The target is a bacterial glutaredoxin domain-containing protein: MIKSDSKVLIYSTSWCGPCSNAKRLLKEKGIMYVEIDIEEKGMSRGDLFNITGGRTVPQIVVDGETIGGYDNLTDLDSNGLLIS

The starting design is a 93-residue minibinder: NKSIEELLKIRLEKALELRKLKPKGVKLKDLSKKDQEEYYRIYDEEEDISKELYERKKSPKGRKLIKKVLNSPEFKKEETKEARESYFNPFLN

Co-folded model of the target and the binder:
Amino acid sequence: MIKSDSKVLIYSTSWCGPCSNAKRLLKEKGIMYVEIDIEEKGMSRGDLFNITGGRTVPQIVVDGETIGGYDNLTDLDSNGLLIS
Amino acid sequence: NKSIEELLKIRLEKALELRKLKPKGVKLKDLSKKDQEEYYRIYDEEEDISKELYERKKSPKGRKLIKKVLNSPEFKKEETKEARESYFNPFLN
């Protein structure tokens, strides 16, 4: 479950389509997030893997727990678990 | 070297390949090791193309041409619509 007071991090790049979709969905639900652009931060895919367990973007972290990417976020949404 | 049109066509092909390897609802960790390695290889290739397209988007000329190509009949076909909307939205507006 993700709520309006959840601490949400999203690891992204500027050219990532699924990242844009994830951000739009969270914004539409009124859920705030902090974006970490891995290119701007100079993060390698290995760095991303060590932090989140995944090598692809987006990686969505909620209250310190990685939930996965955009498909995982839409699964939560379809189950009514994105609550503002 | 490659034109914006060539880059966009190759990127679309790679996006479709990624979707075939990992369909919606399938988790990357549940693929075989061989399929995971193939997914990551294609993913990295697609990322390189996407970064190049993003650099070309920075100029007004590049931005116009990207939009022109993405609005062409080839990129609006029904069989590519989901990939276009899922992977190209940073380049559509």
């Amino acid at each position: 479950m993700i709520k309006s007071d959840s601490k949400v991090l999203i690891y992204s790049t500027s050219w990532c389509g699924p990242c844009s979709n994830a951000k739009r969905l969270l914004k539409e639900k009124g859920i705030m997030y902090v974006e970490i652009d891995i290119e701007e931060k100079g993060m390698s895919r290995g760095d991303l893997f060590n932090i989140t367990g995944g090598r692809t973007v987006p990686q969505i972290v909620v209250d310190g727990e990685t939930i996965g990417g955009y498909d995982n976020l839409t699964d939560l949404d379809s189950n009514g678990l994105l609550i503002s | 070297n490659k034109s914006i049109e060539e880059l966009l066509k190759i990127r679309l092909e790679k996006a479709l390949e990624l979707r075939k390897l990992k369909p919606k609802g399938v988790k990357l960790k549940d693929l075989s090791k061989k399929d995971q390695e193939e997914y990551y290889r294609i993913y990295d290739e697609e990322e390189d193309i996407s970064k190049e397209l993003y650099e070309r988007k920075k100029s007004p000329k590049g931005r116009k041409l990207i939009k022109k190509v993405l609005n062409s009949p080839e990129f609006k076909k029904e069989e590519t619509k989901e990939a276009r909307e899922s992977y190209f939205n940073p380049f559509l507006n």

The site centres on the target's Trp15 loop and the helix bearing Gly17, Pro18 and Asn21. Target residues Glu39, Arg45, Arg55, Asp71 and Asp75 supply charged groups around it. Every structure and binding outcome here comes from computation, with nothing measured. Each variant is compared with the reference, meaning the best design so far, and all swaps are in the binder.

## Tyr40→Asp and Lys51→Val

With Tyr40→Asp and Lys51→Val, the binder is predicted to fall far short of the reference. On binder helix 2, Tyr40 rests against target Arg55 and Thr56, while Lys51 lies along target Trp15 and pairs with Glu39. The variant has no reliable pose, perhaps because both replacements are too short to reach these partners.

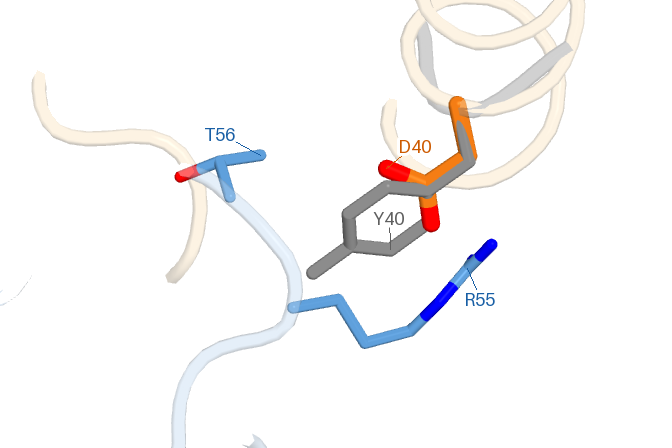
Tyr40→Asp overlaid on the reference pose, with the old side chain gray, the new one orange, and target Arg55 and Thr56 blue. Only one of the repeated predictions is pictured each time, with dashes for its possible hydrogen bonds; only those that persist from model to model count as bonds in the text.

## Tyr39→Gln and Lys51→Trp

After Tyr39→Gln and Lys51→Trp, predicted binding deteriorates sharply. Binder Tyr39 only grazes target Thr56, so losing the Lys51 salt bridge to target Glu39 seems the likelier cause, though no dependable pose confirms it.

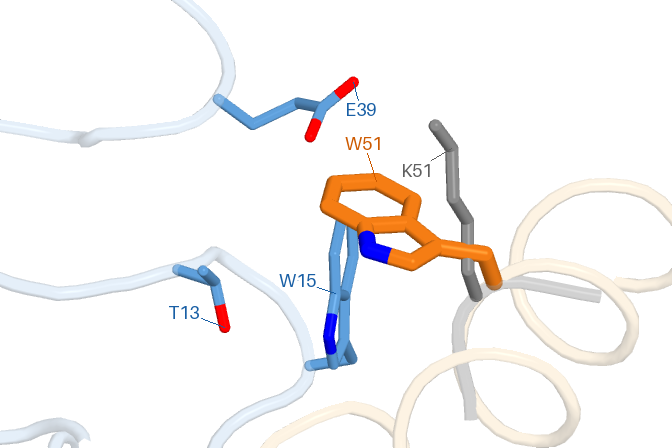
Lys51→Trp overlaid on the reference pose, near target Thr13, Trp15 and Glu39.

## Tyr54→Arg and Asn89→His

Pairing Tyr54→Arg with Asn89→His greatly reduces modelled affinity. Binder Tyr54, on helix 2, covers target Ser14 and Trp15, and Asn89, on helix 4, hydrogen-bonds to target Asn21. The new contacts are uncertain, but arginine may substitute poorly for an aromatic ring.

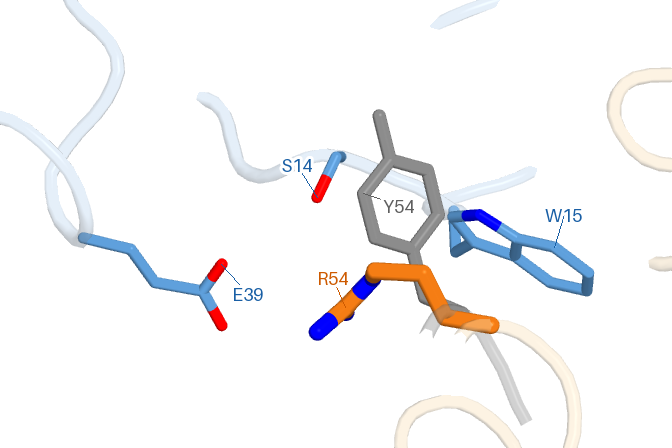
Tyr54→Arg with target Ser14, Trp15 and Glu39.

## Tyr43→Ala and Glu85→Asn

The binder carrying Tyr43→Ala and Glu85→Asn is expected to underperform the reference by a wide margin. Binder Tyr43 lies against target Arg45 and Thr56 and hydrogen-bonds to Arg45 and the Val57 backbone, whereas binder Glu85 just brushes target Asn21. Alanine lacks both ring and hydroxyl, which may be why no convincing complex emerges.

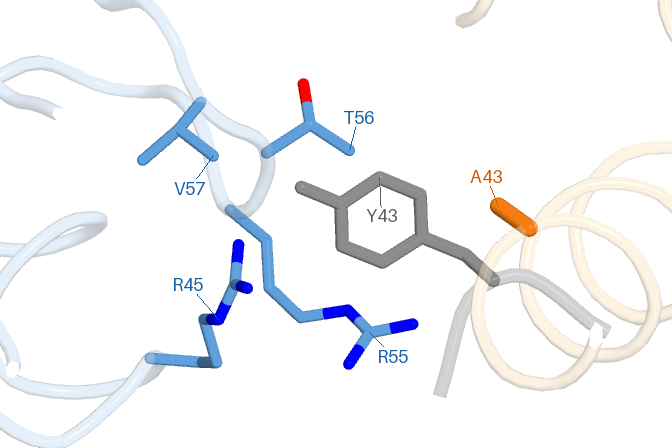
Tyr43→Ala with target Arg45, Arg55, Thr56 and Val57.

## Tyr54→Asn and Tyr87→His

Following Tyr54→Asn and Tyr87→His, computed binding is much weaker. Binder Tyr54 meets target Ser14 and Trp15, and binder Tyr87 sits on target Pro18. Smaller, more polar residues plausibly cover these surfaces less well, although the variant cannot be placed reliably.

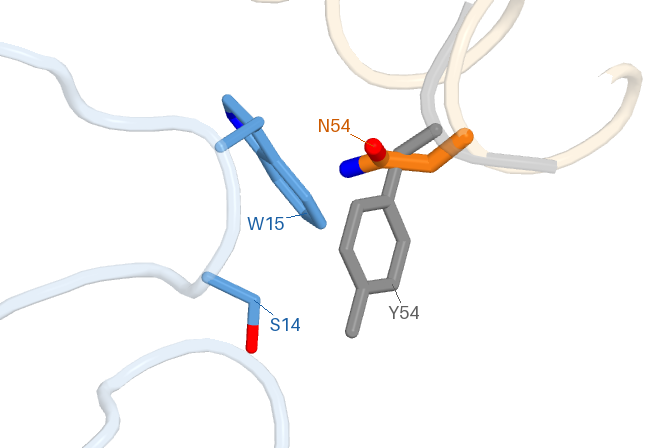
Tyr54→Asn overlaid on the reference pose, beside target Ser14 and Trp15.

## Tyr40→Glu and Pro90→Phe

Together, Tyr40→Glu and Pro90→Phe cut predicted affinity steeply. One removes the ring against target Arg55 and Thr56, and the other adds bulk where proline fits against target Trp15, Cys16 and Gly17. The pose is unresolved, and either swap could be responsible.

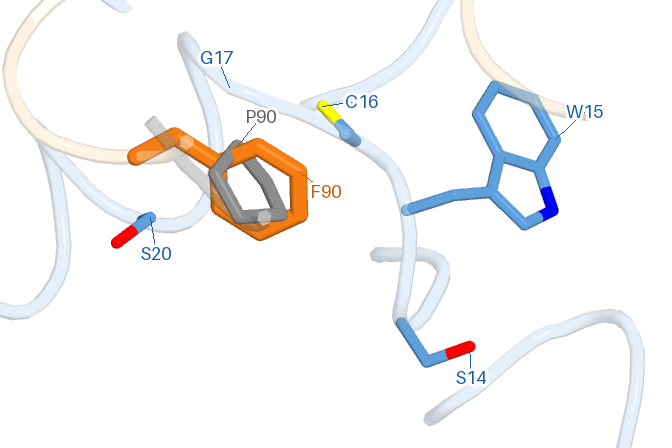
Pro90→Phe with target Trp15, Cys16, Gly17 and Ser20.

## Tyr54→Thr and Asn89→Leu

With Tyr54→Thr and Asn89→Leu, the binder trails far behind the reference in predicted binding. No trustworthy pose results. Threonine probably covers less of target Trp15, and a leucine side chain cannot hydrogen-bond to target Asn21.

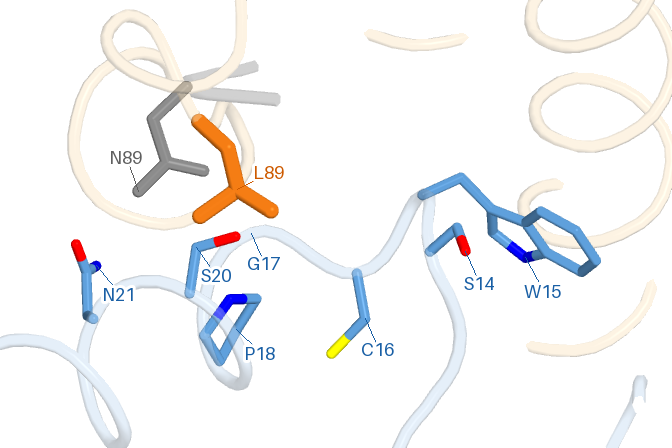
Asn89→Leu overlaid on the reference pose, near target Gly17, Ser20 and Asn21.

## Lys22→Tyr and Glu85→Ser

After Lys22→Tyr and Glu85→Ser, modelled binding worsens greatly. Lys22, in a binder loop, forms a salt bridge with target Asp71 that neutral tyrosine cannot keep. This may outweigh binder Glu85's faint contact with target Asn21, but the variant's placement is uncertain.

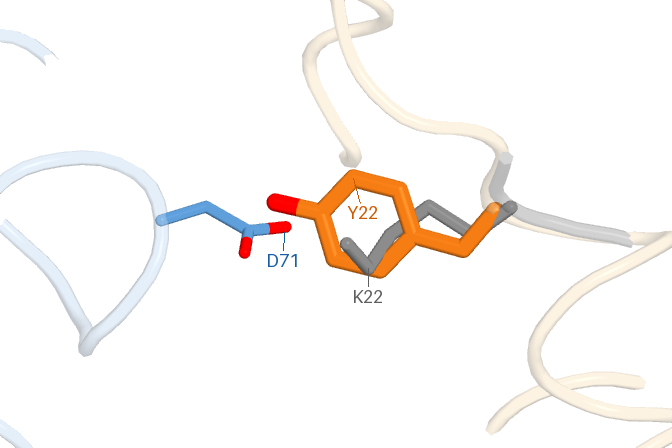
Lys22→Tyr overlaid on the reference pose, beside target Asp71.

## Tyr54→Thr and Asn89→Lys

Combining Tyr54→Thr with Asn89→Lys lowers predicted affinity. The ring on target Trp15 and the amide bonded to target Asn21 are again replaced. Without a credible pose, contacts cannot explain why the drop is milder than with leucine at binder position 89.

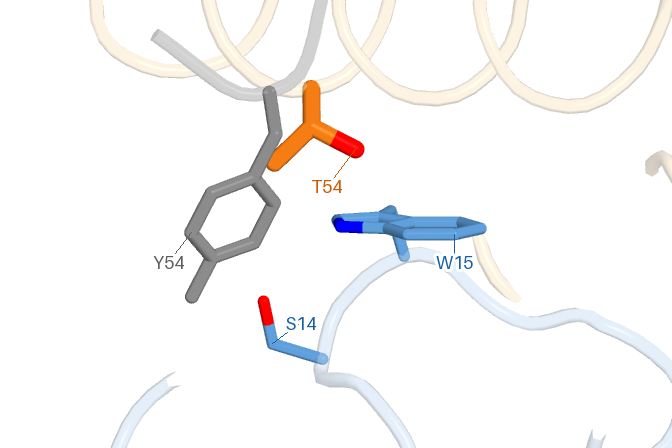
Tyr54→Thr with target Ser14 and Trp15.

## Lys24→Asp and Ser86→Asn

Carrying Lys24→Asp and Ser86→Asn, the binder is predicted to outperform the reference. Binder Ser86 skims target Gly17, Pro18 and Asn21, while the longer asparagine hydrogen-bonds to Asn21. In the binder loop, Lys24 grazes target Asp71 and aspartate makes no lasting contact. The new bond may account for the gain, though neither swap is tested alone. Both enter the reference.

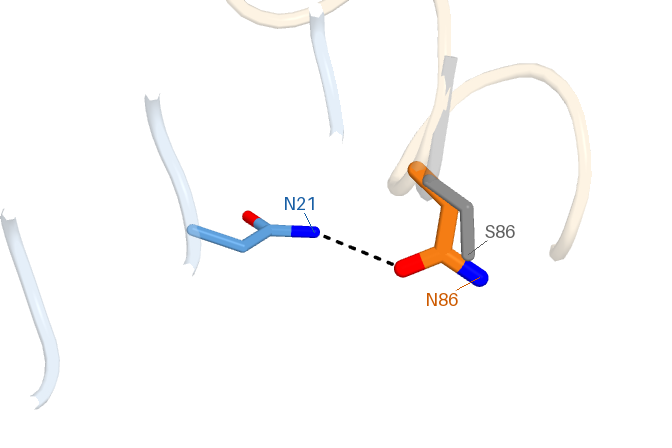
Ser86→Asn with target Asn21.

## Lys77→Thr and Asn89→Ala

After Lys77→Thr and Asn89→Ala, computed binding remains comparable. Binder position 77 has no stable target contact either way. Hydrogen bonds from binder Asn89 and Asn86 to target Asn21 disappear, as does one from binder Arg11 to the target's Trp15 backbone, while binder Pro90 gains contact with target Ser20. Asn89 thus appears dispensable here, but neither swap is kept.

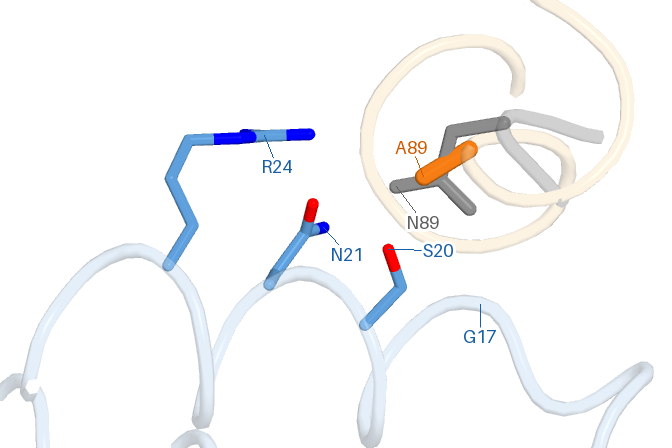
Asn89→Ala with target Gly17, Ser20, Asn21 and Arg24.

## Arg11→Leu and Val69→Tyr

The Arg11→Leu and Val69→Tyr variant raises predicted affinity. Leucine on binder helix 1 gives up the bond to the target's Trp15 backbone, and position 69 on binder helix 3 has no persistent target contact before or after. A backbone hydrogen bond between binder Glu85 and target Asn21 replaces the one from binder Asn86, and binder Phe91 stops resting on target Trp15. These shifts do not clearly explain the gain. Both swaps are carried forward.

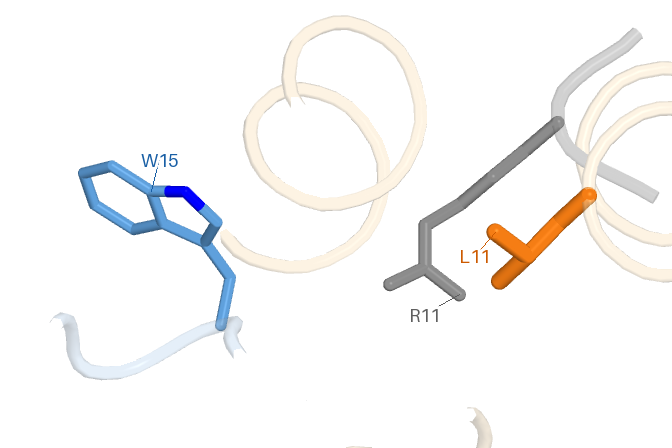
Arg11→Leu with target Trp15.

## Tyr54→Ile and Glu85→Ser

With Tyr54→Ile and Glu85→Ser, the design is expected to bind far less well than the reference. Its pose is unreliable. Binder Glu85's backbone bond with target Asn21 need not depend on glutamate, so suspicion falls on isoleucine, which is hydrophobic but offers target Trp15 no flat ring.

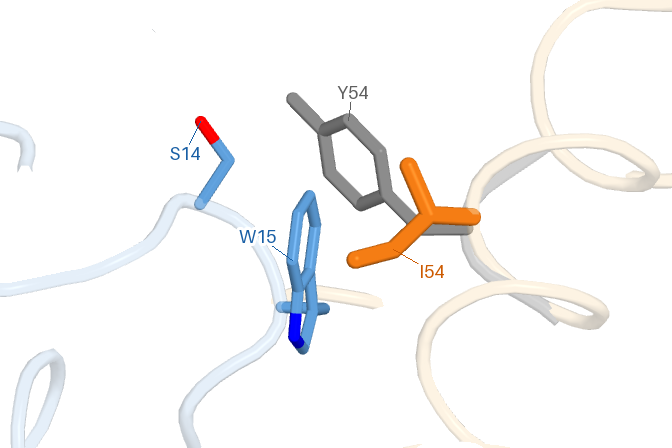
Tyr54→Ile overlaid on the reference pose, beside target Ser14 and Trp15.

## Glu47→Gln and Pro90→Phe

Following Glu47→Gln and Pro90→Phe, modelled binding declines. Binder Glu47 hydrogen-bonds to target Trp15 and forms a salt bridge with Arg45, whereas glutamine only hydrogen-bonds to Arg45. Phenylalanine retains proline's contacts with target Trp15, Gly17 and Ser20, but binder Asn89 loses its bond to target Asn21. Lost charge and added bulk could each contribute.

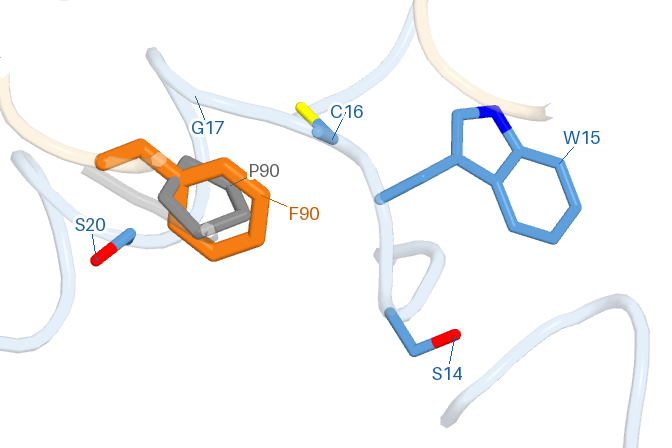
Pro90→Phe with target Trp15, Cys16, Gly17 and Ser20.

## Lys22→Ala and Glu85→Asp

Together, Lys22→Ala and Glu85→Asp strongly reduce computed affinity. Alanine cannot pair with target Asp71, and aspartate, a poorer helix former, might disturb the backbone bond with target Asn21. No dependable pose is available to check either idea.

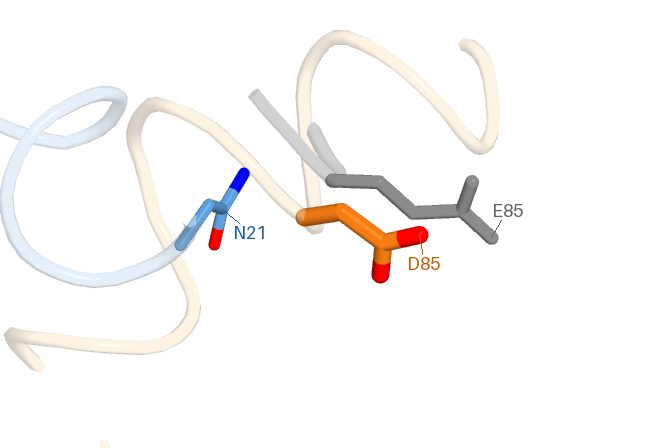
Glu85→Asp overlaid on the reference pose, beside target Asn21.

## Tyr43→Asn and Lys51→Gln

The binder bearing Tyr43→Asn and Lys51→Gln is predicted to lag far behind the reference. Its placement is doubtful. Asparagine is probably too short to span target Arg45, Thr56 and Val57, and glutamine lacks the charge that attracts target Glu39.

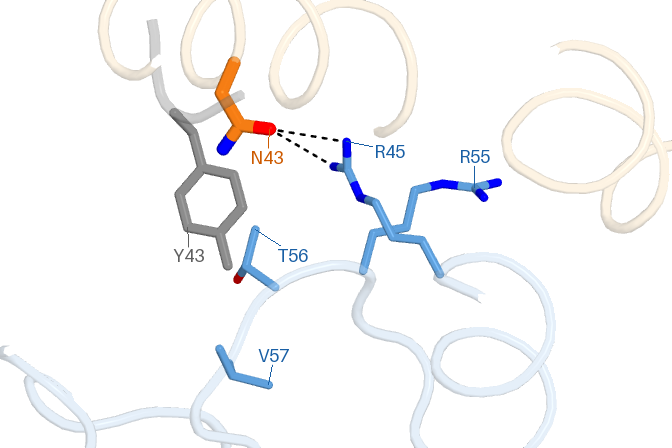
Tyr43→Asn with target Arg45, Arg55, Thr56 and Val57.

## Lys51→Arg and Glu85→Ser

After Lys51→Arg and Glu85→Ser, predicted binding weakens. Arginine preserves the contacts with target Trp15 and Glu39, serine keeps the backbone bond with target Asn21, and binder Asn86 regains its bond to that residue. The contacts leave this decline unexplained.

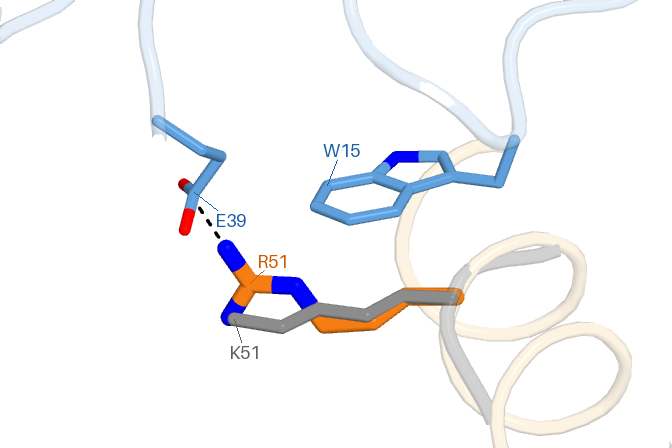
Lys51→Arg with target Trp15 and Glu39.

## Tyr43→Phe and Ser50→Asn

Pairing Tyr43→Phe with Ser50→Asn greatly lowers expected affinity. Phenylalanine lacks the hydroxyl for bonding to target Arg45 and Val57, while asparagine may crowd target Trp15 where the small serine fits. No clear pose emerges, and the two effects cannot be separated.

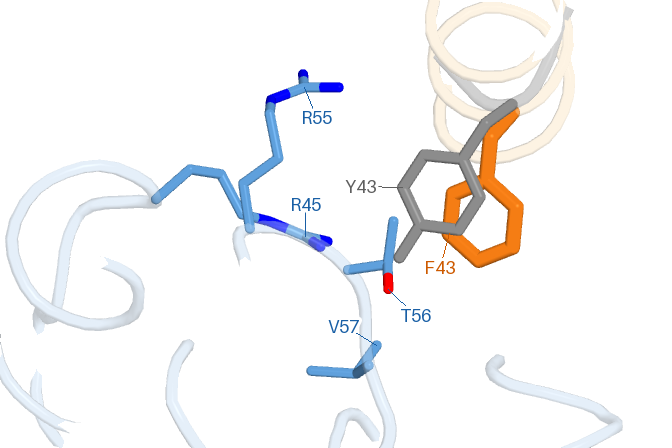
Tyr43→Phe overlaid on the reference pose, near target Arg45, Arg55, Thr56 and Val57.

## Asp24→Lys and Ile49→Val

With Asp24→Lys and Ile49→Val, the binder far outperforms the reference in predicted binding. Where aspartate has no stable contact, the restored lysine lies against target Asp71, hydrogen-bonds to Thr74 and forms a salt bridge with Asp75. Binder Arg19 also pairs with target Asp71, while binder Glu47 loses its bond to target Trp15. Neither residue at binder position 49 steadily touches the target.

Positive charge plausibly suits this acidic patch. Yet the same lysine hardly engages it in the starting design, so its value may depend on Ile49→Val or the earlier swaps. Both swaps are kept.

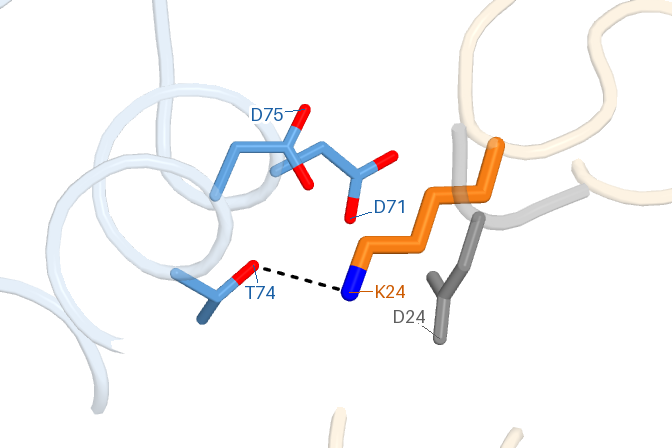
Asp24→Lys with target Asp71, Thr74 and Asp75.

## Design and interface

The best design overall carries Arg11→Leu, Ile49→Val, Val69→Tyr and Ser86→Asn, has a confidently modelled interface, and is predicted to bind far better than the start: NKSIEELLKILLEKALELRKLKPKGVKLKDLSKKDQEEYYRIYDEEEDVSKELYERKKSPKGRKLIKKYLNSPEFKKEETKEARENYFNPFLN

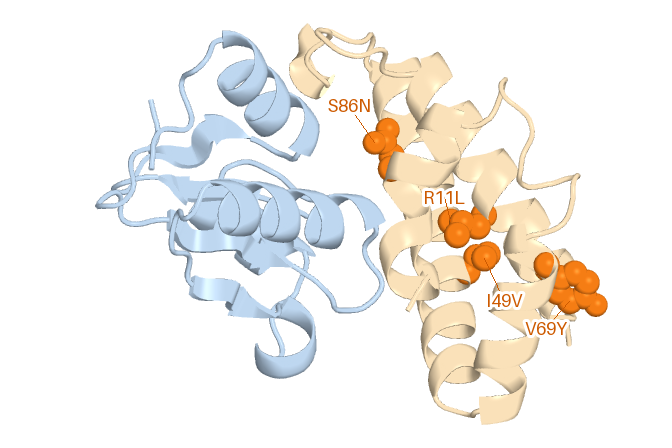
The whole complex, with the target pale blue, the binder pale orange and side chains that differ from the start as orange spheres.

The predictions favor a binder that surrounds target Trp15 with an aromatic Tyr54, a small Ser50, a long Lys51 and a compact Pro90. They also favor binder Tyr40 against target Arg55 and Thr56, a hydroxyl-bearing Tyr43 reaching target Arg45 and Val57, and an acidic Glu47 paired with target Arg45. On binder helix 4, Tyr87 covers target Pro18, while the hydrogen bonds to target Asn21 can shift among binder positions 85, 86 and 89. The target's Asp71 and Asp75 appear best served by basic residues, here binder Arg19 and Lys24.

Because the swaps come in pairs, these individual preferences remain inferences. The predictions argue against replacing the interface tyrosines, removing the charge at binder positions 22, 47 or 51, or adding bulk beside target Trp15.